The target is a Sphingobacteriaceae protein containing an RNA polymerase alpha subunit C-terminal domain, and the sequence used may be just one domain of it. The binder is an antibody Fv made of VH and VL chains. Every structure and every effect on binding described here comes from computation, with nothing measured.

Target sequence: MPYAEIILNTPITGLEFSEEFKRKAMQLGFHSLTGLLEHQPSELLKFPGFGYRMLTEYISFMEKEKLGKYIMP

Starting design: VH: QVQLLESGGGLVQPGGSLRLSCAASGFYLERFEISWVRQAPGKGLEWVSGIQGFGGKTYYADSVKGRFTISRDNSKNTLYLQMNSLRAEDTAVYYCARLELLDGEDYAYLYWGQGTLVTVSS VL: QSVLTQPPSASGTPGQRVTISCSGSSSIIERLYISWYQQLPGTAPKLLIYKDNKRPSGVPDRFSGSKSGTSASLAISGLQSEDEADYYCSAYDESLSRAVFGGGTKLTVL

Co-folded model of the target and the binder:
């Protein structure tokens, strides 16, 4: 899936996330979606500063881009 | 395509119990906050309860707290509302609705079911 | 007694512009985004406006939203008979994880 590979490898700062999401993701060391995809959604909630709003924005973006299949169950 | 389908409504006496279901298709229910919103005959919309995705934290309107329980069965992709100690004022059409984070900034209900009627009457 | 107050009714003739107001405390109207829902008779609510003034895909541009001070408004231009419905303003309060709805406005097209 060429489009999916492009989005998954684009830096988070270059994607259509809120500025708050981008700032917090960088603080936690998440530079691309592949880093987020290494974790179950429940695990992401345990990172300091990665609360439910952050998780919701991440899931919403992935579902909008039809990348929800990559999210760990 | 995203769909929500409520069922389980009916006629029940005051003090009775009823369990509503909301079957989801076209998406994984556990990924989204889903809410129950009700509408008494001839009246407006009233938010009743919500359940967050993944972590499953639950929230209730004061009018139903302690009597209603929202829950989710991820294996059946189905949301439930267990309603106990029913009162006449609980008579309403009950909708389930999916909360959306639009433009990364605003929460609103984009997808709604058709509703199921609960009548609490002697 | 809803925390968001709407007039109970409104009316207009085809082709006219109608506005429906929604007022409330500054802790809701100024702090939170306002959404609007249309409910045709016998149907579920449909999202018309989010983020105070944005239309989701498929909503005609004759529906518009605005907000000033402690009041929000839904405007319908070029009124059509199929616009006869109930209209609700709403806000979702993320800090409380709950929504509030206005009492609704019944719009009659004369």
């Amino acid at each position: 899936m060429p489009y999916a590979e492009i989005i998954l490898n684009t830096p988070i700062t270059g994607l259509e996330f809120s500025e708050e999401f981008k700032r917090k993701a960088m603080q936690l060391g998440f530079h691309s979606l592949t880093g987020l995809l290494e974790h179950q959604p429940s695990e992401l909630l345990k990172f300091p500063g990665f609360g439910y709003r952050m998780l919701t924005e991440y899931i919403s973006f992935m579902e909008k881009e039809k990348l929800g299949k990559y999210i760990m169950p | 395509q995203v769909q929500l389908l409520e069922s389980g409504g009916g006629l029940v006496q005051p003090g009775g119990s009823l369990r509503l279901s909301c079957a989801a298709s076209g998406f994984y229910l556990e990924r989204f906050e889903i809410s129950w919103v009700r509408q008494a005959p001839g009246k407006g919309l009233e938010w009743v309860s919500g359940i967050q995705g993944f972590g499953g934290k639950t929230y209730y309107a004061d009018s139903v707290k302690g009597r209603f329980t929202i829950s989710r069965d991820n294996s059946k992709n189905t949301l439930y509302l267990q309603m106990n100690s029913l009162r006449a004022e609980d008579t309403a059409v009950y909708y389930c609705a999916r909360l959306e984070l639009l433009d990364g900034e605003d929460y609103a209900y984009l997808y709604w079911g058709q509703g199921t009627l609960v009548t609490v009457s002697s | 007694q809803s925390v968001l107050t709407q007039p109970p009714s409104a009316s207009g003739t085809p082709g006219q512009r109608v506005t429906i107001s929604c007022s409330g405390s500054s802790s809701i109207i100024e702090r939170l985004y306002i959404s609007w829902y249309q409910q045709l008779p016998g149907t579920a609510p449909k999202l018309l406006i989010y983020k105070d003034n944005k239309r989701p895909s498929g909503v005609p541009d004759r529906f518009s939203g605005s907000k000033s001070g402690t009041s929000a408004s839904l405007a319908i231009s070029g009124l059509q008979s199929e616009d006869e419905a109930d209209y609700y303003c709403s806000a979702y309060d993320e800090s409380l994880s709950r929504a509030v709805f206005g009492g609704g406005t019944k719009l009659t097209v004369l």

The site is largely helical, centring on the target's stretch from Tyr52 to Glu63, with Pro41, Gly68 and Ile71 nearby. Numbering runs sequentially along each chain rather than following an antibody scheme. Binder residues always carry VH or VL, and all others are the target's. Each mutant is made from the incumbent, the best design so far, and compared with it.

In the starting design, VH Phe32 rests against Glu63, and the backbone of VH Gly104 hydrogen-bonds to Arg53. Is predicted binding stronger or weaker with VH Phe32Tyr + VH Gly104Asn?

Much weaker, and the starting design remains the incumbent. No reliable bound structure emerges, so there are no new contacts to explain the loss or to pin it on either edit.

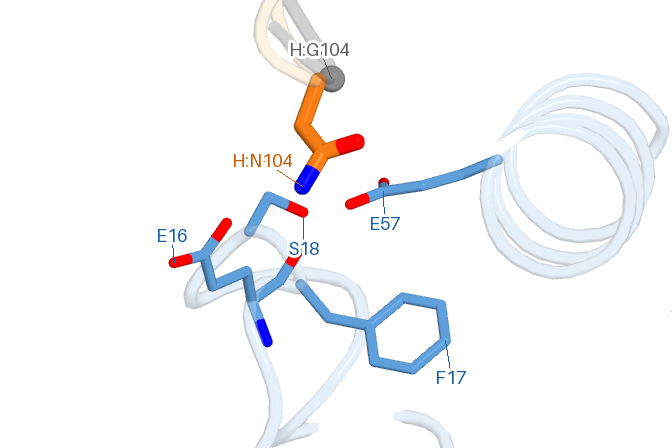
VH Gly104Asn, laid onto the incumbent's pose near Glu16, Phe17, Ser18 and Glu57, with the old side chain gray, the new one orange and the target's residues blue. Throughout, dashed lines are the polar contacts of just the one model drawn; the text follows the consensus of the predictions, so the two can differ.

VH Gly104 offers Arg53 only its backbone, and VL Tyr92 has no steady hold on the target. Before VH Gly104Asn + VL Tyr92Trp goes on an order sheet, does it hurt predicted binding?

No, it helps greatly, and both edits are carried forward. VH Asn104 keeps the backbone bond, lies against Glu57, and hydrogen-bonds to Glu57 and the backbone of Glu16. VL Trp92 makes no lasting contact, while VH Arg31 loses touch with Ile59. An amide can both donate and accept hydrogen bonds, which makes the asparagine the likelier contributor in this polar patch.

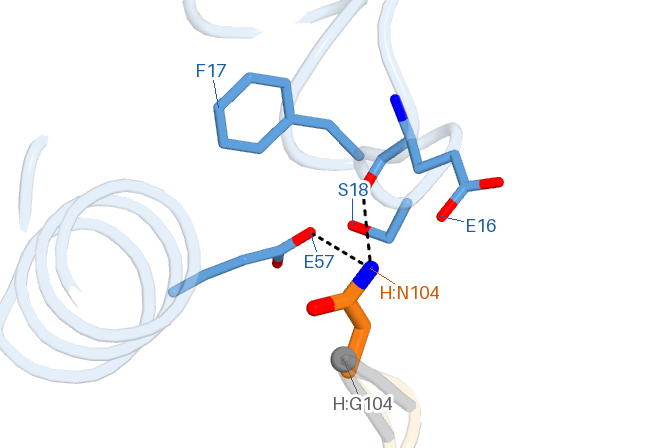
VH Gly104Asn beside the target's Glu16, Phe17, Ser18 and Glu57.

VH Glu105 bonds to Arg53 through its backbone, and VH Tyr107 lies against Arg53 and Thr56. Judge VH Glu105Thr + VH Tyr107Phe: does modelled binding drop?

No, it holds about steady, and neither edit is kept. Both new residues repeat the old contacts, suggesting that the acid and the ring hydroxyl are dispensable. Elsewhere, VH Glu33 engages Tyr52, while VH Leu101 and VH Asn104 let go of Arg53.

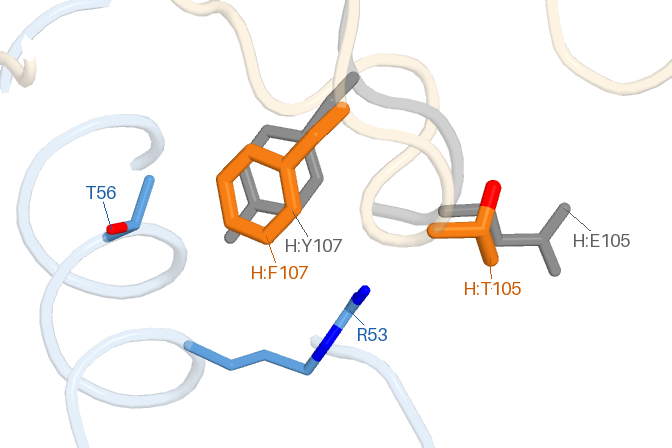
VH Tyr107Phe and VH Glu105Thr with the target's Arg53 and Thr56.

VH Gln52 sits against Tyr52, and VH Asn104 bonds to Glu16, Arg53 and Glu57. Is it true that VH Gln52Leu + VH Asn104Leu would leave predicted binding unaffected?

No, it would drop sharply, so the incumbent stays. The model finds no dependable docking arrangement. Leucine cannot make the asparagine's side-chain hydrogen bonds, a plausible cause, though either edit could be responsible.

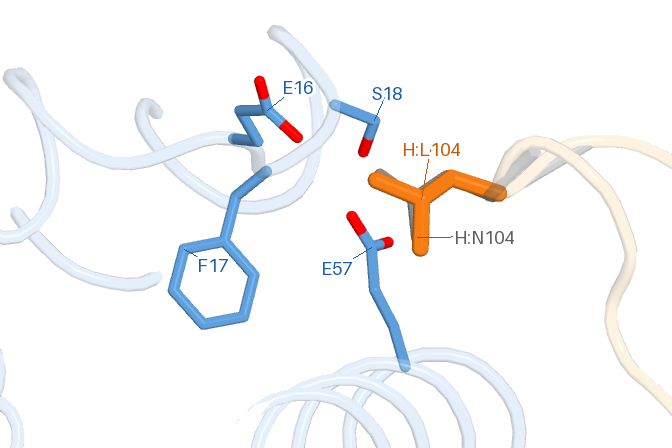
VH Asn104Leu near the target's Glu16, Phe17, Ser18 and Glu57.

In CDR-H2, the backbone of VH Gly53 hydrogen-bonds to Tyr52, and VH Gly55 grazes Leu45. Which word fits the computed binding of VH Gly53Lys + VH Gly55Tyr, stronger or weaker?

Weaker by a wide margin, and the mutant is set aside. Its placement on the target is uncertain. Large side chains in place of glycines may crowd the interface or distort a loop that approaches it closely.

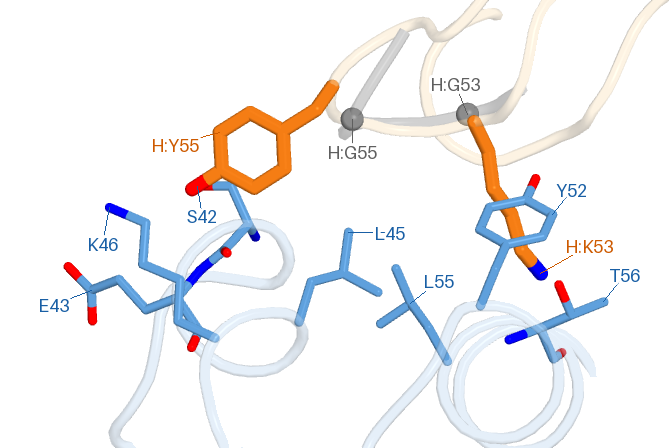
VH Gly55Tyr and VH Gly53Lys, laid onto the incumbent's pose near target residues including Ser42, Leu45, Tyr52 and Thr56.

VH Gln52 touches Tyr52, while VH Leu101 spans Arg53, Thr56 and Glu57. Should anyone ordering VH Gln52Met + VH Leu101His expect binding to be hurt?

Yes, predicted binding suffers badly, and the incumbent stands. No trustworthy complex is obtained. Leucine probably suits the carbon-rich parts of those target side chains better than a polar ring does, but losing the glutamine may matter too.

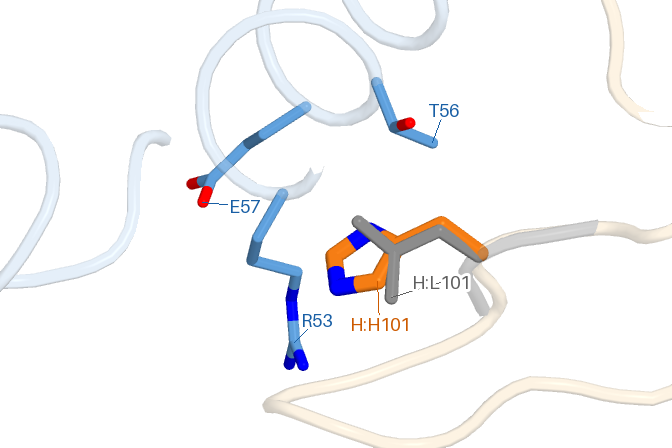
VH Leu101His, laid onto the incumbent's pose beside Arg53, Thr56 and Glu57.

VH Arg31 forms a salt bridge with Glu63, hydrogen-bonds to the Gly68 backbone, and touches Gly68 and Ile71. VH Tyr107 leans on Arg53 and Thr56. Does computed binding drop with VH Arg31Trp + VH Tyr107Phe?

No, it climbs, and this mutant becomes the incumbent. VH Trp31 covers Ile59, Glu63, Gly68 and Ile71, and VH Phe107 keeps the tyrosine's partners. VH Arg98 now supplies a salt bridge to Glu63. VH Glu33 again engages Tyr52 as VH Leu101 and VH Asn104 release Arg53. Since VH Tyr107Phe was part of a neutral pair earlier, the broad indole on a partly hydrophobic patch is the likelier source of the gain.

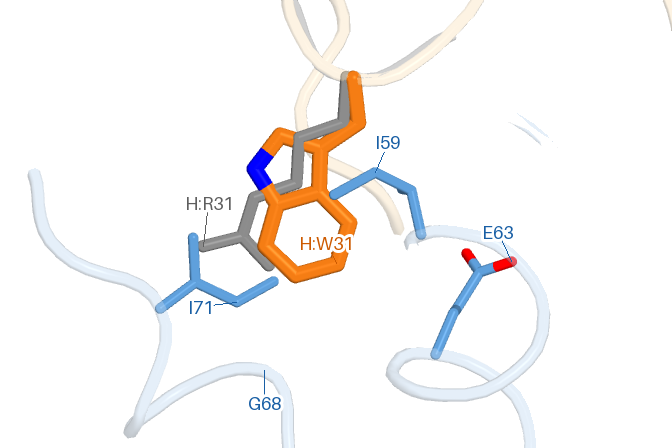
VH Arg31Trp among the target's Ile59, Glu63, Gly68 and Ile71.

With VH Trp31 on that patch and VH Phe107 against Arg53 and Thr56, would VH Trp31Met + VH Phe107Tyr leave modelled binding unchanged?

No, it would fall steeply, and both edits are discarded. VH Met31 reaches Ile59 and Met72 but gives up Glu63, Gly68 and Ile71. VH Tyr107 adds a hydrogen bond to Thr56, and VH Leu101 and VH Asn104 regain Arg53, yet these do not compensate. A flat, broad ring seems to matter more than hydrophobicity alone.

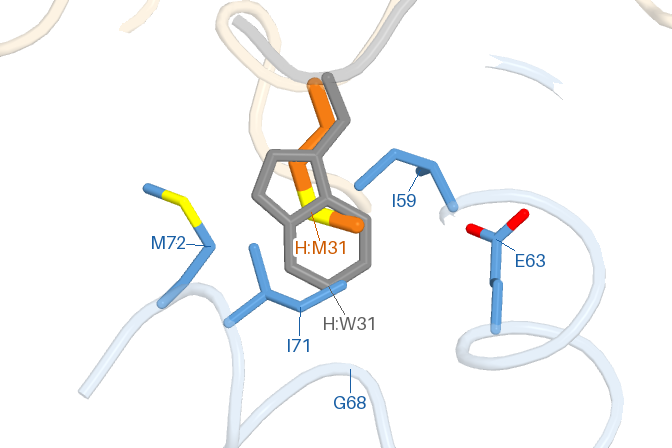
VH Trp31Met with the target's Ile59, Glu63, Gly68, Ile71 and Met72.

VH Gly55 only brushes Leu45, and VL Arg31 has no persistent target contact. Pick the word for the predicted binding of VH Gly55Ala + VL Arg31Glu: stronger or weaker?

Stronger, and both edits join the incumbent. VH Ala55 skims Ser42 and Leu45, VL Glu31 makes no steady contact, and VL Glu94 stops packing against Arg53 while keeping its salt bridge. The contacts do not explain the gain. A stiffer loop or a more favorable charge balance is possible.

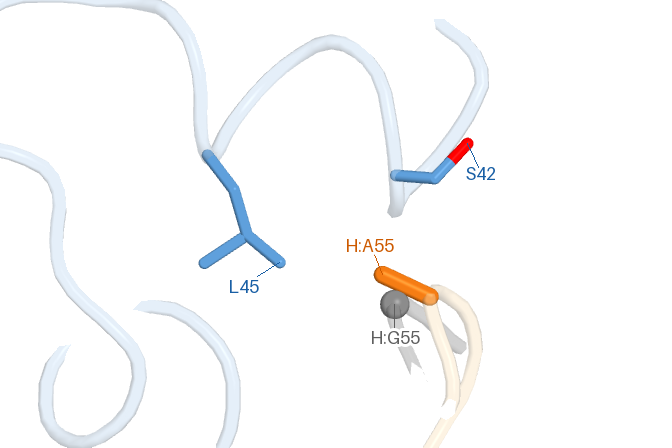
VH Gly55Ala next to the target's Ser42 and Leu45.

VH Trp31 covers Ile59, Glu63, Gly68 and Ile71, and VH Leu101 lies across Arg53, Thr56 and Glu57. Before VH Trp31Ser + VH Leu101Glu is ordered, is it expected to hurt binding?

Yes, predicted binding suffers severely, so nothing is carried forward. The model cannot settle on a complex. Serine presumably leaves the tryptophan's patch uncovered, and the new glutamate may be repelled by Glu57.

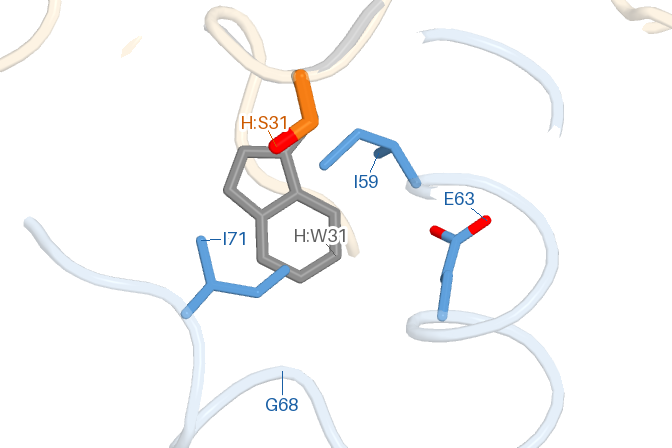
VH Trp31Ser, laid onto the incumbent's pose near Ile59, Glu63, Gly68 and Ile71.

VH Phe32 meets Glu63, and VH Phe107 meets Arg53 and Thr56. Judge VH Phe32Leu + VH Phe107Leu: does predicted binding drop?

Yes, it drops, and the incumbent keeps both rings. VH Leu32 makes only glancing contact with Tyr52, Thr56, Ile59, Ser60 and Glu63, while VH Leu107 holds Arg53 but loses Thr56. Leucine appears too short to replace the ring at one or both positions.

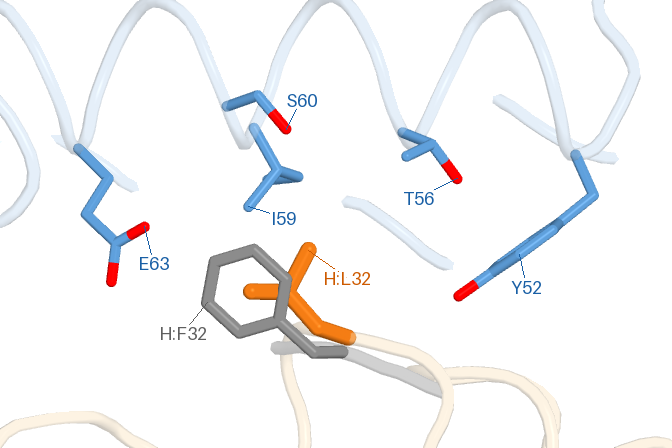
VH Phe32Leu with the target's Tyr52, Thr56, Ile59, Ser60 and Glu63.

VH Phe32 presses on Glu63, whereas VH Ile34 has no regular target partner. Is it true that VH Phe32Tyr + VH Ile34Met would leave computed binding unaffected?

Yes, essentially unaffected, and the incumbent is retained. VH Tyr32 keeps the packing and adds a hydrogen bond to Glu63, but the VH Arg98 salt bridge disappears, so the changes may cancel. VH Met34 stays out of the interface. Tyrosine looks tolerable here, which leaves the first mutant's large loss unexplained.

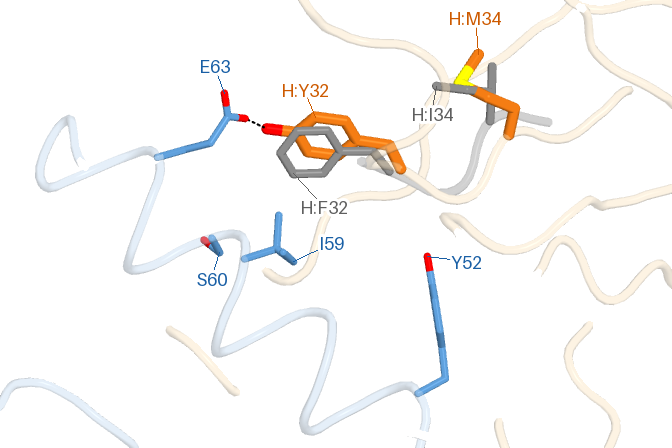
VH Phe32Tyr and VH Ile34Met, shown with the target's Tyr52, Ile59, Ser60 and Glu63.

VH Phe32 contacts Glu63, and VL Glu94 pairs its charge with Arg53. Is modelled binding stronger or weaker for VH Phe32Ile + VL Glu94Val?

Far weaker, and the mutant is dropped. It yields no convincing bound structure. An aromatic ring and a salt bridge are removed together, and their shares of the loss cannot be separated.

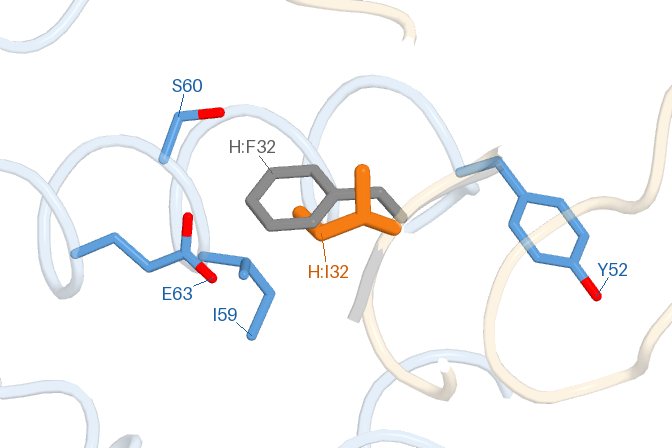
VH Phe32Ile near the target's Tyr52, Ile59, Ser60 and Glu63.

VH Phe32 lies on Glu63, and VH Gly53 bonds to Tyr52 through its backbone. If VH Phe32Ser + VH Gly53Tyr were up for ordering, would it hurt predicted binding?

Yes, heavily, and the incumbent is unchanged. VH Tyr53 packs against Tyr52, Leu55, Thr56 and Ile59 and hydrogen-bonds to Thr56. However, VH Ser32 has no steady contact, VH Trp31 loses Glu63, and VH Glu33 trades its packing and backbone bond with Tyr52 for a different hydrogen bond. The new ring's contacts may come at the cost of unseating CDR-H1, which the serine could also loosen.

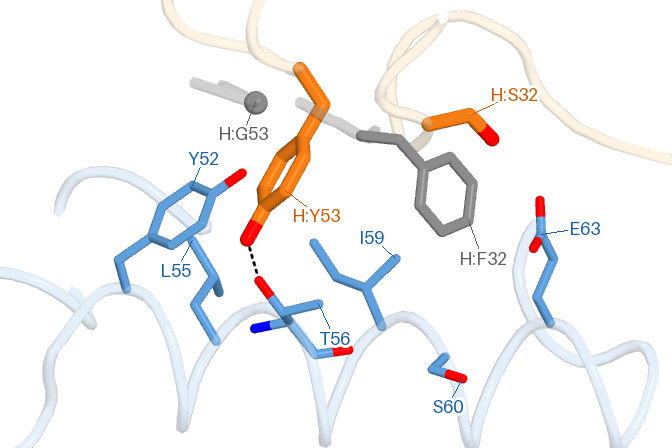
VH Gly53Tyr and VH Phe32Ser with the target's Tyr52, Leu55, Thr56, Ile59, Ser60 and Glu63.

VH Phe32 abuts Glu63, and VH Ala55 lightly touches Ser42 and Leu45. Does computed binding drop with VH Phe32Asn + VH Ala55Asn?

Yes, it drops, so neither edit is adopted. VH Asn55 settles against Leu45 and VL Glu94 regains its packing on Arg53, but VH Asn32 merely grazes Tyr52, and the VH Arg98 salt bridge is lost. The missing ring beside Glu63 is again a likely cause.

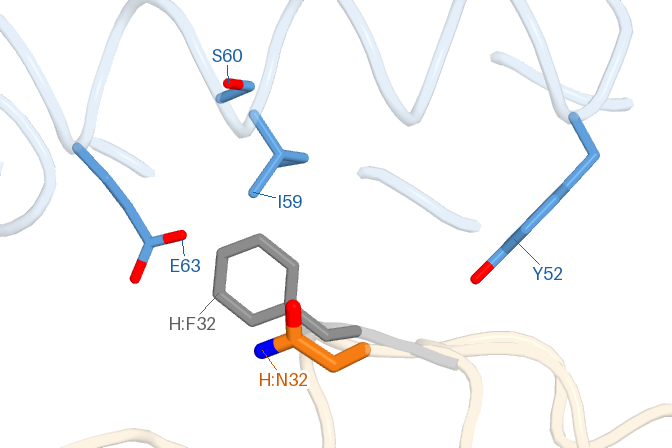
VH Phe32Asn beside the target's Tyr52, Ile59, Ser60 and Glu63.

VH Phe32 rests on Glu63, while VH Asn104 hydrogen-bonds to Glu57 and the Glu16 backbone. Would VH Phe32Tyr + VH Asn104Gly leave predicted binding as it is?

No, it would drop, and the incumbent holds. VH Tyr32 again bonds to Glu63 as the VH Arg98 salt bridge goes. VH Gly104 makes only faint contact with Ser18, Arg53 and Glu57. Because the tyrosine behaved the same way in a neutral mutant, the loss points to the asparagine's missing hydrogen bonds.

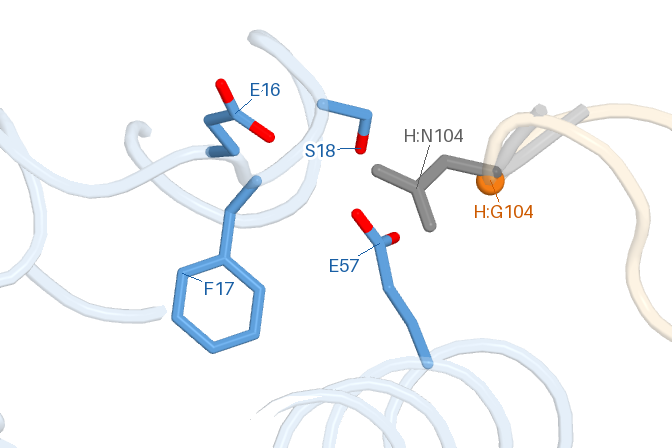
VH Asn104Gly with the target's Glu16, Phe17, Ser18 and Glu57.

VH Gly53 has its backbone bond to Tyr52, and VH Arg98 its salt bridge to Glu63. Which describes the expected binding of VH Gly53Tyr + VH Arg98Glu, stronger or weaker?

Much weaker, and the incumbent remains. No credible docking is found. The charge reversal would set an acid against Glu63, and the tyrosine may crowd CDR-H2, so either could contribute.

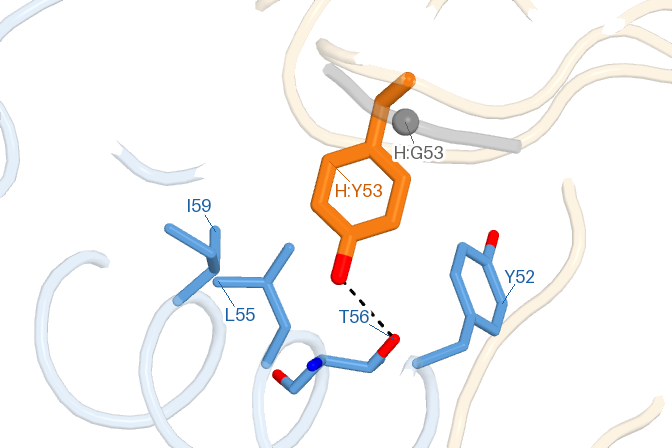
VH Gly53Tyr near the target's Tyr52, Leu55, Thr56 and Ile59.

The best design overall carries VH Arg31Trp + VH Gly55Ala + VH Gly104Asn + VH Tyr107Phe + VL Arg31Glu + VL Tyr92Trp. It is predicted to bind far better than the starting design, and its interface is modelled with confidence.

Final design: VH: QVQLLESGGGLVQPGGSLRLSCAASGFYLEWFEISWVRQAPGKGLEWVSGIQGFAGKTYYADSVKGRFTISRDNSKNTLYLQMNSLRAEDTAVYYCARLELLDNEDFAYLYWGQGTLVTVSS VL: QSVLTQPPSASGTPGQRVTISCSGSSSIIEELYISWYQQLPGTAPKLLIYKDNKRPSGVPDRFSGSKSGTSASLAISGLQSEDEADYYCSAWDESLSRAVFGGGTKLTVL

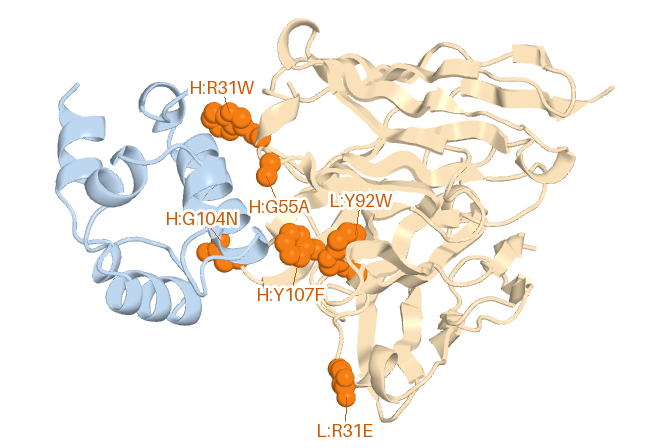
The whole final complex, with the target pale blue, the binder pale orange and side chains that differ from the start as orange spheres.

What does this target want from a binder? Every mutant paired its edits, so preferences at single positions are inferences. The predictions favor a broad aromatic, VH Trp31, over Ile59, Glu63, Gly68 and Ile71, with phenylalanine or tyrosine at VH 32 against Glu63. They also favor a small hydrogen-bonding side chain, VH Asn104, reaching Glu57 and the Glu16 backbone. Arg53 and Thr56 suit the packing of VH Leu101 and an aromatic at VH 107, while VL Glu94 offers Arg53 an opposite charge and VH Glu105 a backbone bond.

Around Tyr52, the favored arrangement keeps VH Glu33, VH Gln52 and VH Gly53, with a small residue at VH 55. VH Phe54, never edited, covers Pro41, Leu55 and Ile59. VH Arg98 pairs with Glu63, although that bridge can be lost without a net predicted cost when VH Tyr32 bonds there.

The predictions argue against shrinking the aromatics, putting bulk at VH 53, replacing VH Leu101 with a polar residue, removing the amides at VH 52 and VH 104, or placing acids beside Glu57 and Glu63. Added contacts appear to be of little use when the established ones are lost.